The starting design is a 68-residue minibinder whose two helices lie against an OmpH family outer membrane protein from Flammeovirgaceae. All structures and effects described here come from computation, and none was measured in an experiment.

Target sequence: MKRFSYICRLFFPLGLTLLMAQFSFGQRIGYIESQVIYENLPEYKEALAEIDNLTQNWRKEIDEKQQELNHLTQEFLAEKILLTEKMQEEKLSIIKQKELELREFQNKRFGYKGMLFIKEEQVILPIKEKVAQAVEKTCRMEKAKVDFVFDKSSDLILPYAIGAKDLTKKVLAQLGVEMIEN

Starting design: SPLSPRERQKIEIAILLLESIPKIREEEEEIIEAMSELSVDQWDEGRKKIFRLQDAVDHFESILKALQ

Computed backbone of the complex, before any changes:
Amino acid sequence: MKRFSYICRLFFPLGLTLLMAQFSFGQRIGYIESQVIYENLPEYKEALAEIDNLTQNWRKEIDEKQQELNHLTQEFLAEKILLTEKMQEEKLSIIKQKELELREFQNKRFGYKGMLFIKEEQVILPIKEKVAQAVEKTCRMEKAKVDFVFDKSSDLILPYAIGAKDLTKKVLAQLGVEMIEN
Amino acid sequence: SPLSPRERQKIEIAILLLESIPKIREEEEEIIEAMSELSVDQWDEGRKKIFRLQDAVDHFESILKALQ
């Protein structure tokens, strides 16, 4: 859209300019279902598999550490009555140390801003950028230029999405994904 | 002066987004504060929710910028 409508505004009363603008611009809102887009992308599936493989290894290590803790705890309970107070304190100290190490191991990997957070962001961010570019290109190619695109998969459903264009299939086509027609 | 339908729509969208962003950030902070007490399995759901909330805020802020 060229900016020559600005010139028309200069030569008309402001009220008339606003009326002309009203007739010139219809609703230009689109939406996508981002979850549908991601689930149909091979690289998204590959990213999820990479994350799953990483977490499977960490879960195995956690299970092994938990089994060791359980074993130490059961040994302590079984022999506790035969131990001096000092010996009980020493064994409990070892058990507590391993509990803290296990919790630290878990938190460093699965906790907030841990290794999993960082890894997921690293593998997903390029895909999000690729989808964002496809959305932008789809909007430019629309016959009636789309000004805004909302993501229907978000936790918020905006009232103004009613009557908006569903661009999901067109974005998928832009990404090279063929969907069933009709 | 009266606003055009499109100008009114932009303002209403902006108000909705500006009201929504703080609520989304508050929910995110509640999940982050709870993370220390979660099991390994519960961390997966917490992590996914945090990313969804961050994505929603980023998206809404992008729309607000485009409305200017």

The binder covers two patches. Around the loop joining its helices, M35, V40, W43, R47 and F51 meet a largely helical stretch of the target, from R103 to E120. Toward its ends, I13, H59, F60 and I63 meet the target's strand F148–D151 and nearby L156 and Y160. Salt bridges link binder D41, R47 and D55 to target R59, E120 and K128, respectively. Every swap below is in the binder.

Problem: Does L16→M/F51→H improve predicted binding to the target?

Solution: No, it makes predicted binding worse. M16, in the first helix, gains a contact with target L158. H51, in the second, still rests on target F117 and E120 and adds a hydrogen bond to E120. Elsewhere, binder R6 loses target F25 and binder M35 loses target F117, which may outweigh the gains. The starting design remains the running best.

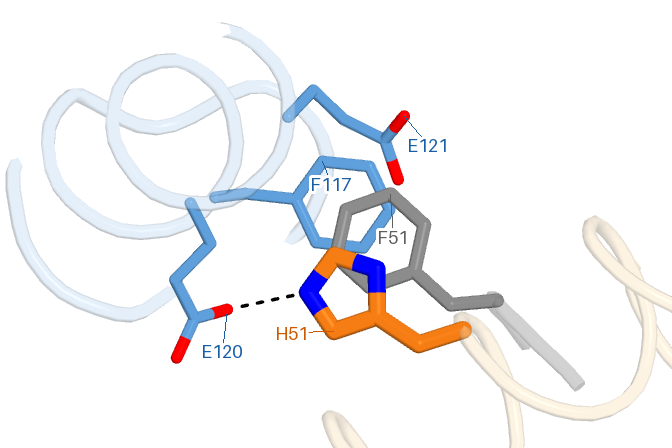
F51→H beside target F117, E120 and E121, with the old side chain in gray, the new one in orange and target residues in blue. Here and below, any dashes link polar atoms that lie close in one sampled model; some don't hold up in repeat predictions, and the text doesn't count them.

Problem: How does the D41→F/L53→F variant fare against the running best?

Solution: It is predicted to fare far worse, with no reliable placement on the target. Phenylalanine cannot keep the salt bridge from binder D41 to target R59, a plausible cost. L53 had no consistent target contact, though extra bulk there could disturb the binder itself.

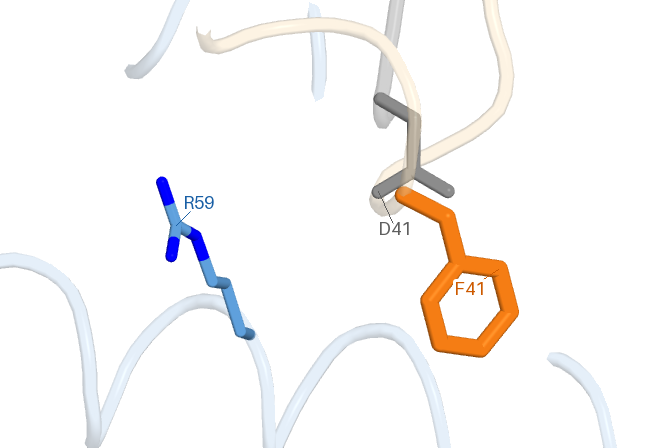
D41→F with target R59.

Problem: Is complex formation favoured or disfavoured by I13→W/R47→L/F51→W?

Solution: Strongly disfavoured in the prediction, which finds no convincing complex. Two tryptophans must fit where binder I13 met target Y160 and binder F51 met target F117 and E120, while L47 gives up the salt bridge to E120. Crowding is possible, but no single swap can be blamed.

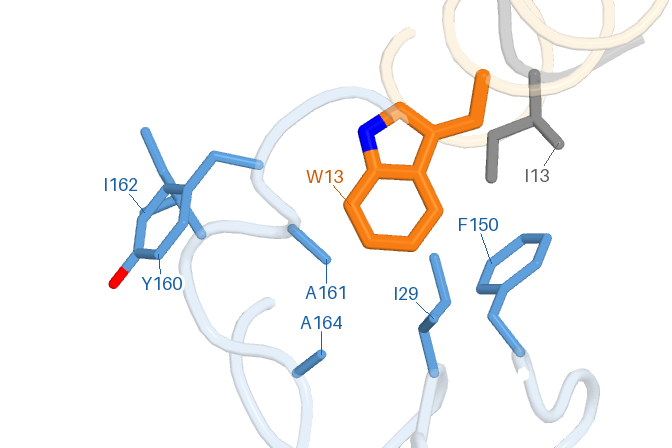
I13→W among target I29, F150, Y160 and A161.

Problem: Verdict on H59→Q/F60→Y?

Solution: Beneficial, as modelled. Binder H59 hydrogen-bonded to the backbone of target V149; Q59 bonds to the backbone of D151 instead and also lies against F150. Binder Y60 keeps the old contact with target L156 and adds I157. A flexible amide suits a strand's exposed backbone, and an aromatic ring suits the greasy side chains next door. Although binder R6 loses target F25, the pair is carried into the new running best.

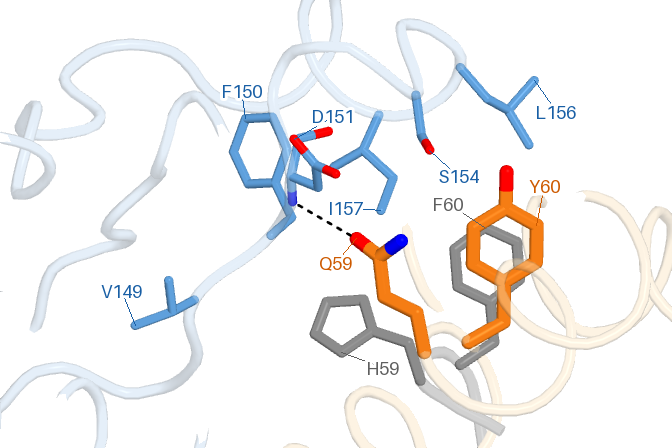
H59→Q/F60→Y with target V149, F150, D151, S154, L156 and I157.

Problem: Consider V40→F/R47→K/F51→W. Does it raise, lower or preserve predicted binding?

Solution: It lowers it sharply, and the binder finds no dependable position. K47 keeps a positive charge for target E120, but F40 puts a ring where valine fitted against target Q106 and F110, and W51 enlarges the side chain facing target F117. Both variants containing W51 have collapsed, making it a suspect, though it is never tested alone.

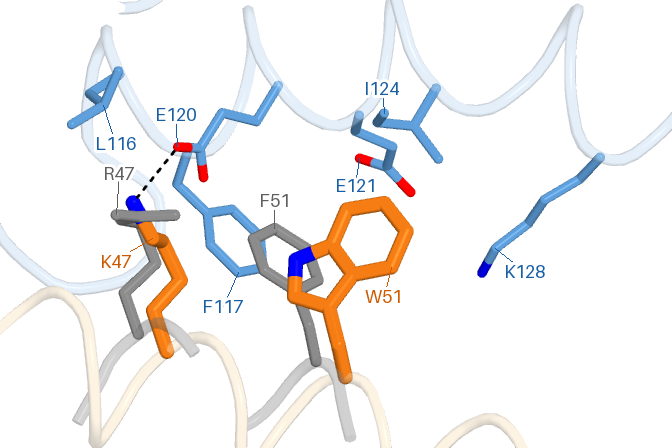
F51→W/R47→K near target L116, F117, E120 and K128.

Problem: Does S20→N/V40→I improve predicted binding?

Solution: No, it's roughly neutral. Binder S20 only grazed target L156, whereas N20 settles against it. I40 keeps valine's contacts with target Q106 and F110 and reaches I62, so there seems to be room for one more carbon. Binder Y60 also gains a hydrogen bond to target S154. The added contacts bring no clear advantage, and neither swap is kept.

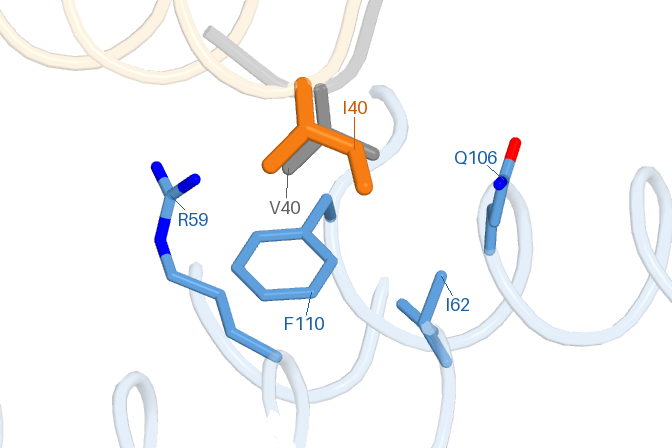
V40→I with target R59, I62, Q106 and F110.

Problem: How does S36→A/W43→Q compare with the running best?

Solution: It fares better in the prediction. Binder W43 spread over target R103, Q106, N107, F110 and G111 without hydrogen bonding. The smaller Q43 still leans on Q106 and F110 and hydrogen-bonds to Q106 and N107, amide to amide. At the end of the first helix, the backbone bond from position 36 to target R103 is joined by one to N107. Binder L38 adds a backbone bond to target Q106, and binder V40 reaches target R59. Removing the large ring may let the turn sit closer. Both swaps join the running best.

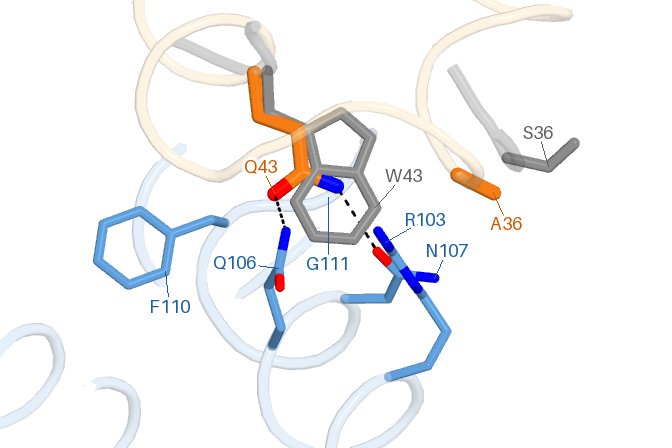
W43→Q/S36→A against target R103, Q106, N107, F110 and G111.

Problem: Does E12→D/D55→M/A66→S favour or disfavour complex formation?

Solution: Formation is predicted to be disfavoured. Binder D12 still touches target Y160, and S66, like the alanine, only brushes target D147 and F148. M55 lies against target K128 but cannot pair with its charge as aspartate did. That loss is a likely contributor, along with a lost hydrogen bond from binder Q9 to the backbone of target Y160.

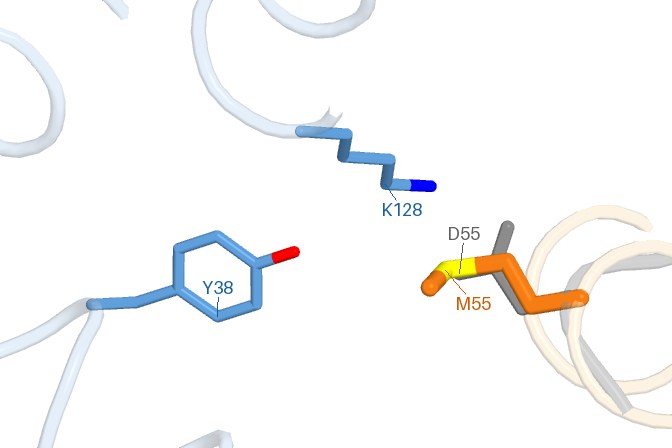
D55→M with target Y38 and K128.

Problem: What is the verdict on Q43→A/R47→I?

Solution: Very detrimental, by prediction. Binder A43 touches only target F110, giving up the hydrogen bonds to Q106 and N107. I47 stays on target L116 and F117 but loses the salt bridge to E120. The binder shifts, its D44 comes close to the like-charged target E120, and its Q9 loses the bond to target Y160. Either missing polar link could lie behind the move.

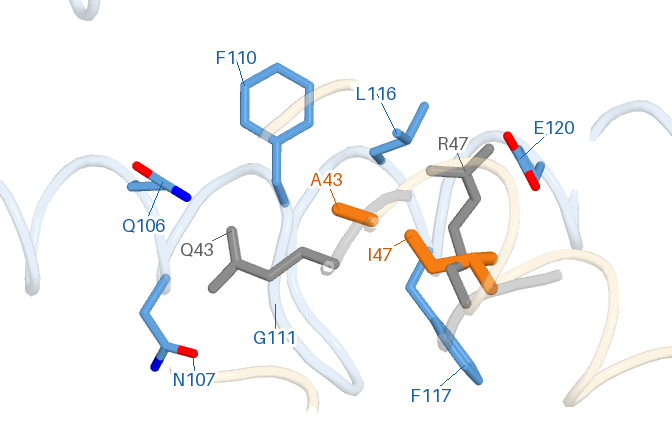
R47→I/Q43→A with target Q106, N107, F110, L116, F117 and E120.

Problem: Consider I13→R/Q43→L. Is predicted binding raised, lowered or preserved?

Solution: Lowered, by a lot. Binder I13 sat against the rings of target F148 and Y160, while the charged R13 finds no lasting partner. L43 fills the space by target Q106 and F110 but cannot hydrogen-bond. The binder moves again, and new contacts, including a salt bridge from its R52 to target D155, do not compensate. Both variants that replace Q43 suffer, suggesting that its amide matters, though each carries a second swap.

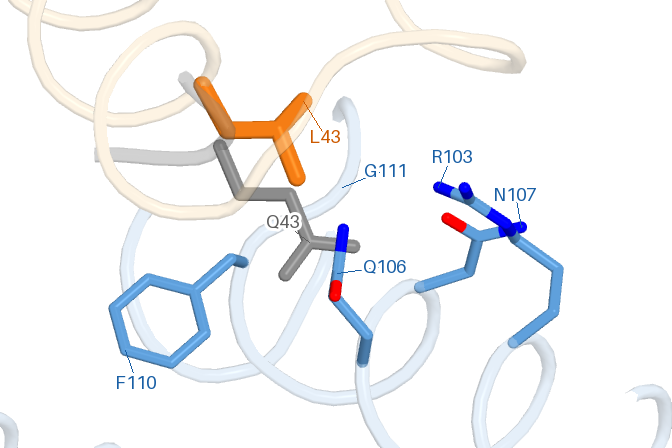
Q43→L beside target R103, Q106, N107 and F110.

Problem: Does M35→H/R47→A improve binding in the model?

Solution: No, it's about neutral. Binder H35 keeps target G111 and Y112, lets go of F117 and hydrogen-bonds to the backbone of F110. A47 retains only target F117. Unless H35 is making up for it, the salt bridge to target E120 matters little, which points more toward position 43 in the Q43→A/R47→I result. The running best is unchanged.

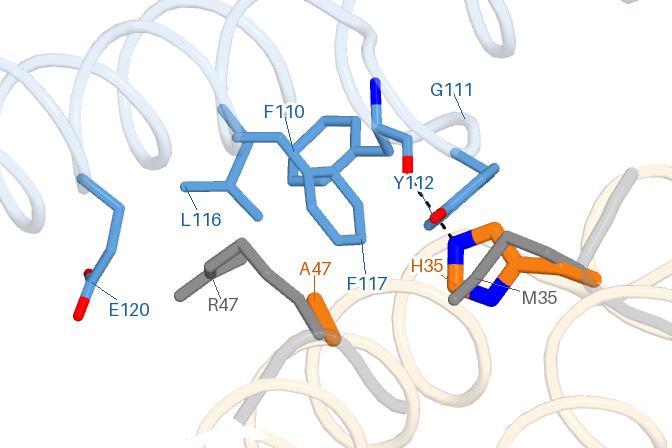
M35→H/R47→A with target F110, G111, Y112, L116, F117 and E120.

Problem: How does the M35→W/R47→F variant fare against the running best?

Solution: About equally, as computed. Binder W35 keeps methionine's contacts with target G111, Y112 and F117 and bonds to the backbone of F110. F47 trades the salt bridge for packing across target L116, F117 and E120. Meanwhile binder I50, F51 and I63 lose target Y112, E121 and F150, respectively, so gains and losses may cancel. The variant is set aside.

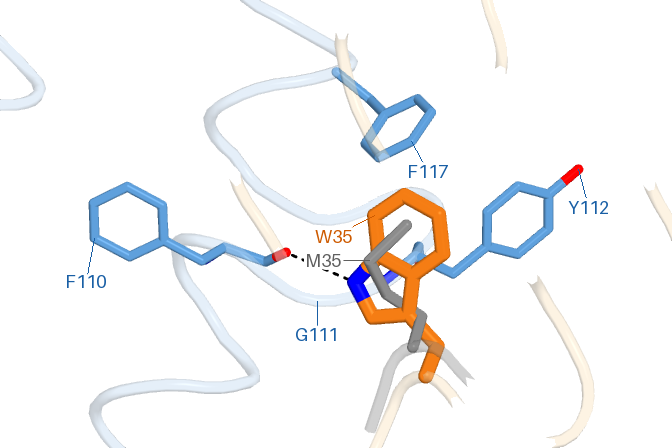
M35→W with target F110, G111, Y112 and F117.

Problem: Is complex formation favoured or disfavoured by S20→N/R47→F/F51→N?

Solution: Favoured, according to the prediction. Binder N20 again rests on target L156, and F47 again covers target L116, F117 and E120. N51 touches only target E120, where phenylalanine also met F117 and E121. Perhaps a ring at 47 serves the hydrophobic spot while a small polar residue at 51 better suits the acidic edge. N20 and F47 each appeared in neutral variants, hinting at N51 or the combination, but nothing isolates the cause. All three enter the running best.

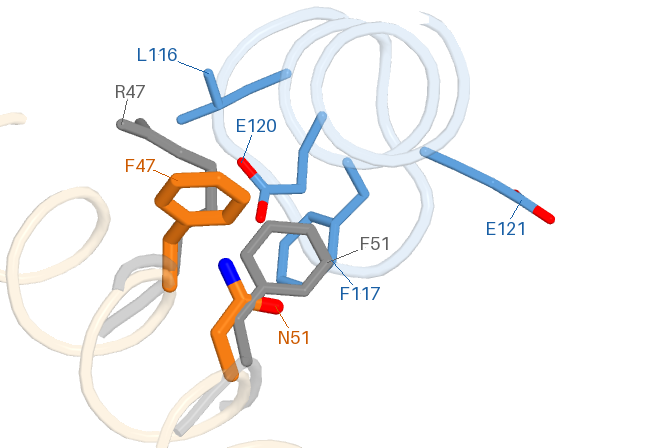
R47→F/F51→N against target L116, F117, E120 and E121.

Problem: Verdict on Q9→W/D41→E?

Solution: Severely detrimental in the model, which yields no trustworthy complex. Binder Q9 touched target F25 and hydrogen-bonded to the backbone of Y160, and tryptophan is far bulkier with different bonding geometry. E41 keeps the charge that paired with target R59 but lengthens the side chain. W9 looks the harsher swap, yet either could be responsible.

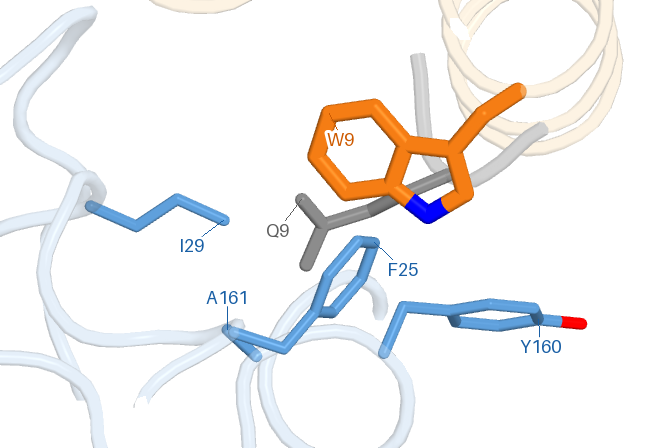
Q9→W, overlaid on the earlier design's pose, near target F25, I29, Y160 and A161.

Problem: Consider A36→K/D55→Y. Does it raise, lower or preserve predicted binding?

Solution: It lowers it greatly, leaving no credible binding arrangement. K36 puts a long, positive side chain where the binder's backbone bonds to target R103 and N107, risking repulsion from the arginine. Y55 removes the salt bridge to target K128, as M55 did in another variant that lost ground.

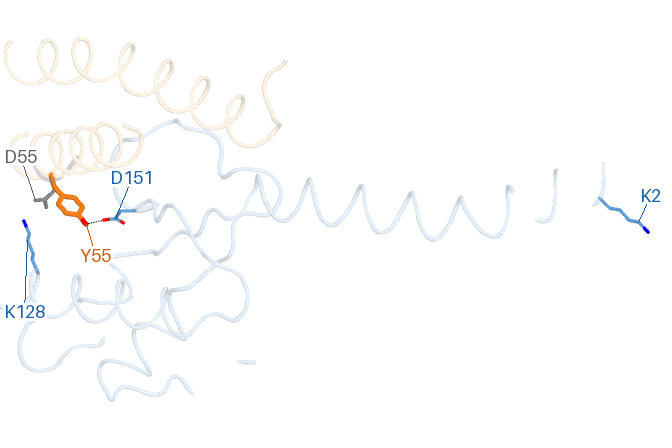
D55→Y with target K2, K128 and D151.

The best design overall carries S20→N/S36→A/W43→Q/R47→F/F51→N/H59→Q/F60→Y. It is predicted to bind far better than the start, with a confidently modelled interface.

Final design: SPLSPRERQKIEIAILLLENIPKIREEEEEIIEAMAELSVDQQDEGFKKINRLQDAVDQYESILKALQ

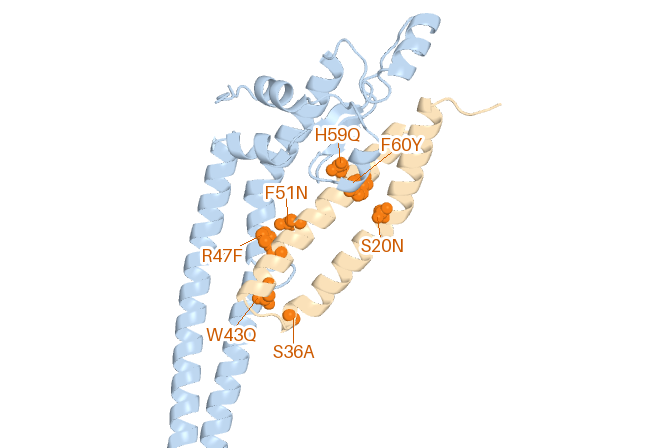
The final complex, with the target in pale blue, the binder in pale orange and side chains that differ from the start as orange spheres.

What does this target want? On its helical patch, the predictions favor a compact turn, with alanine at binder position 36, a small branched side chain at 40 and glutamine at 43 bonding to target Q106 and N107. Hydrophobic residues at binder 32, 35, 47 and 50 cover target Y112, L116 and F117, with some latitude at 35 and 47, and the best combination pairs F47 with N51. Aspartates at binder 41 and 55 face target R59 and K128.

On the other patch, the predictions favor binder Q9 and Q59 for bonding to the target's backbone, Y60 over target L156 and I157, and aliphatic side chains at binder 13, 63 and 67 around target F148, F150 and Y160.

Since swaps always came in groups, the cautions are tentative. The predictions argue against tryptophan at binder 9, 13 or 51, phenylalanine at 40, positive charge at 13 or 36, and giving up Q43 or either aspartate. They favor side chains matched to the local chemistry over bulk or extra contacts alone.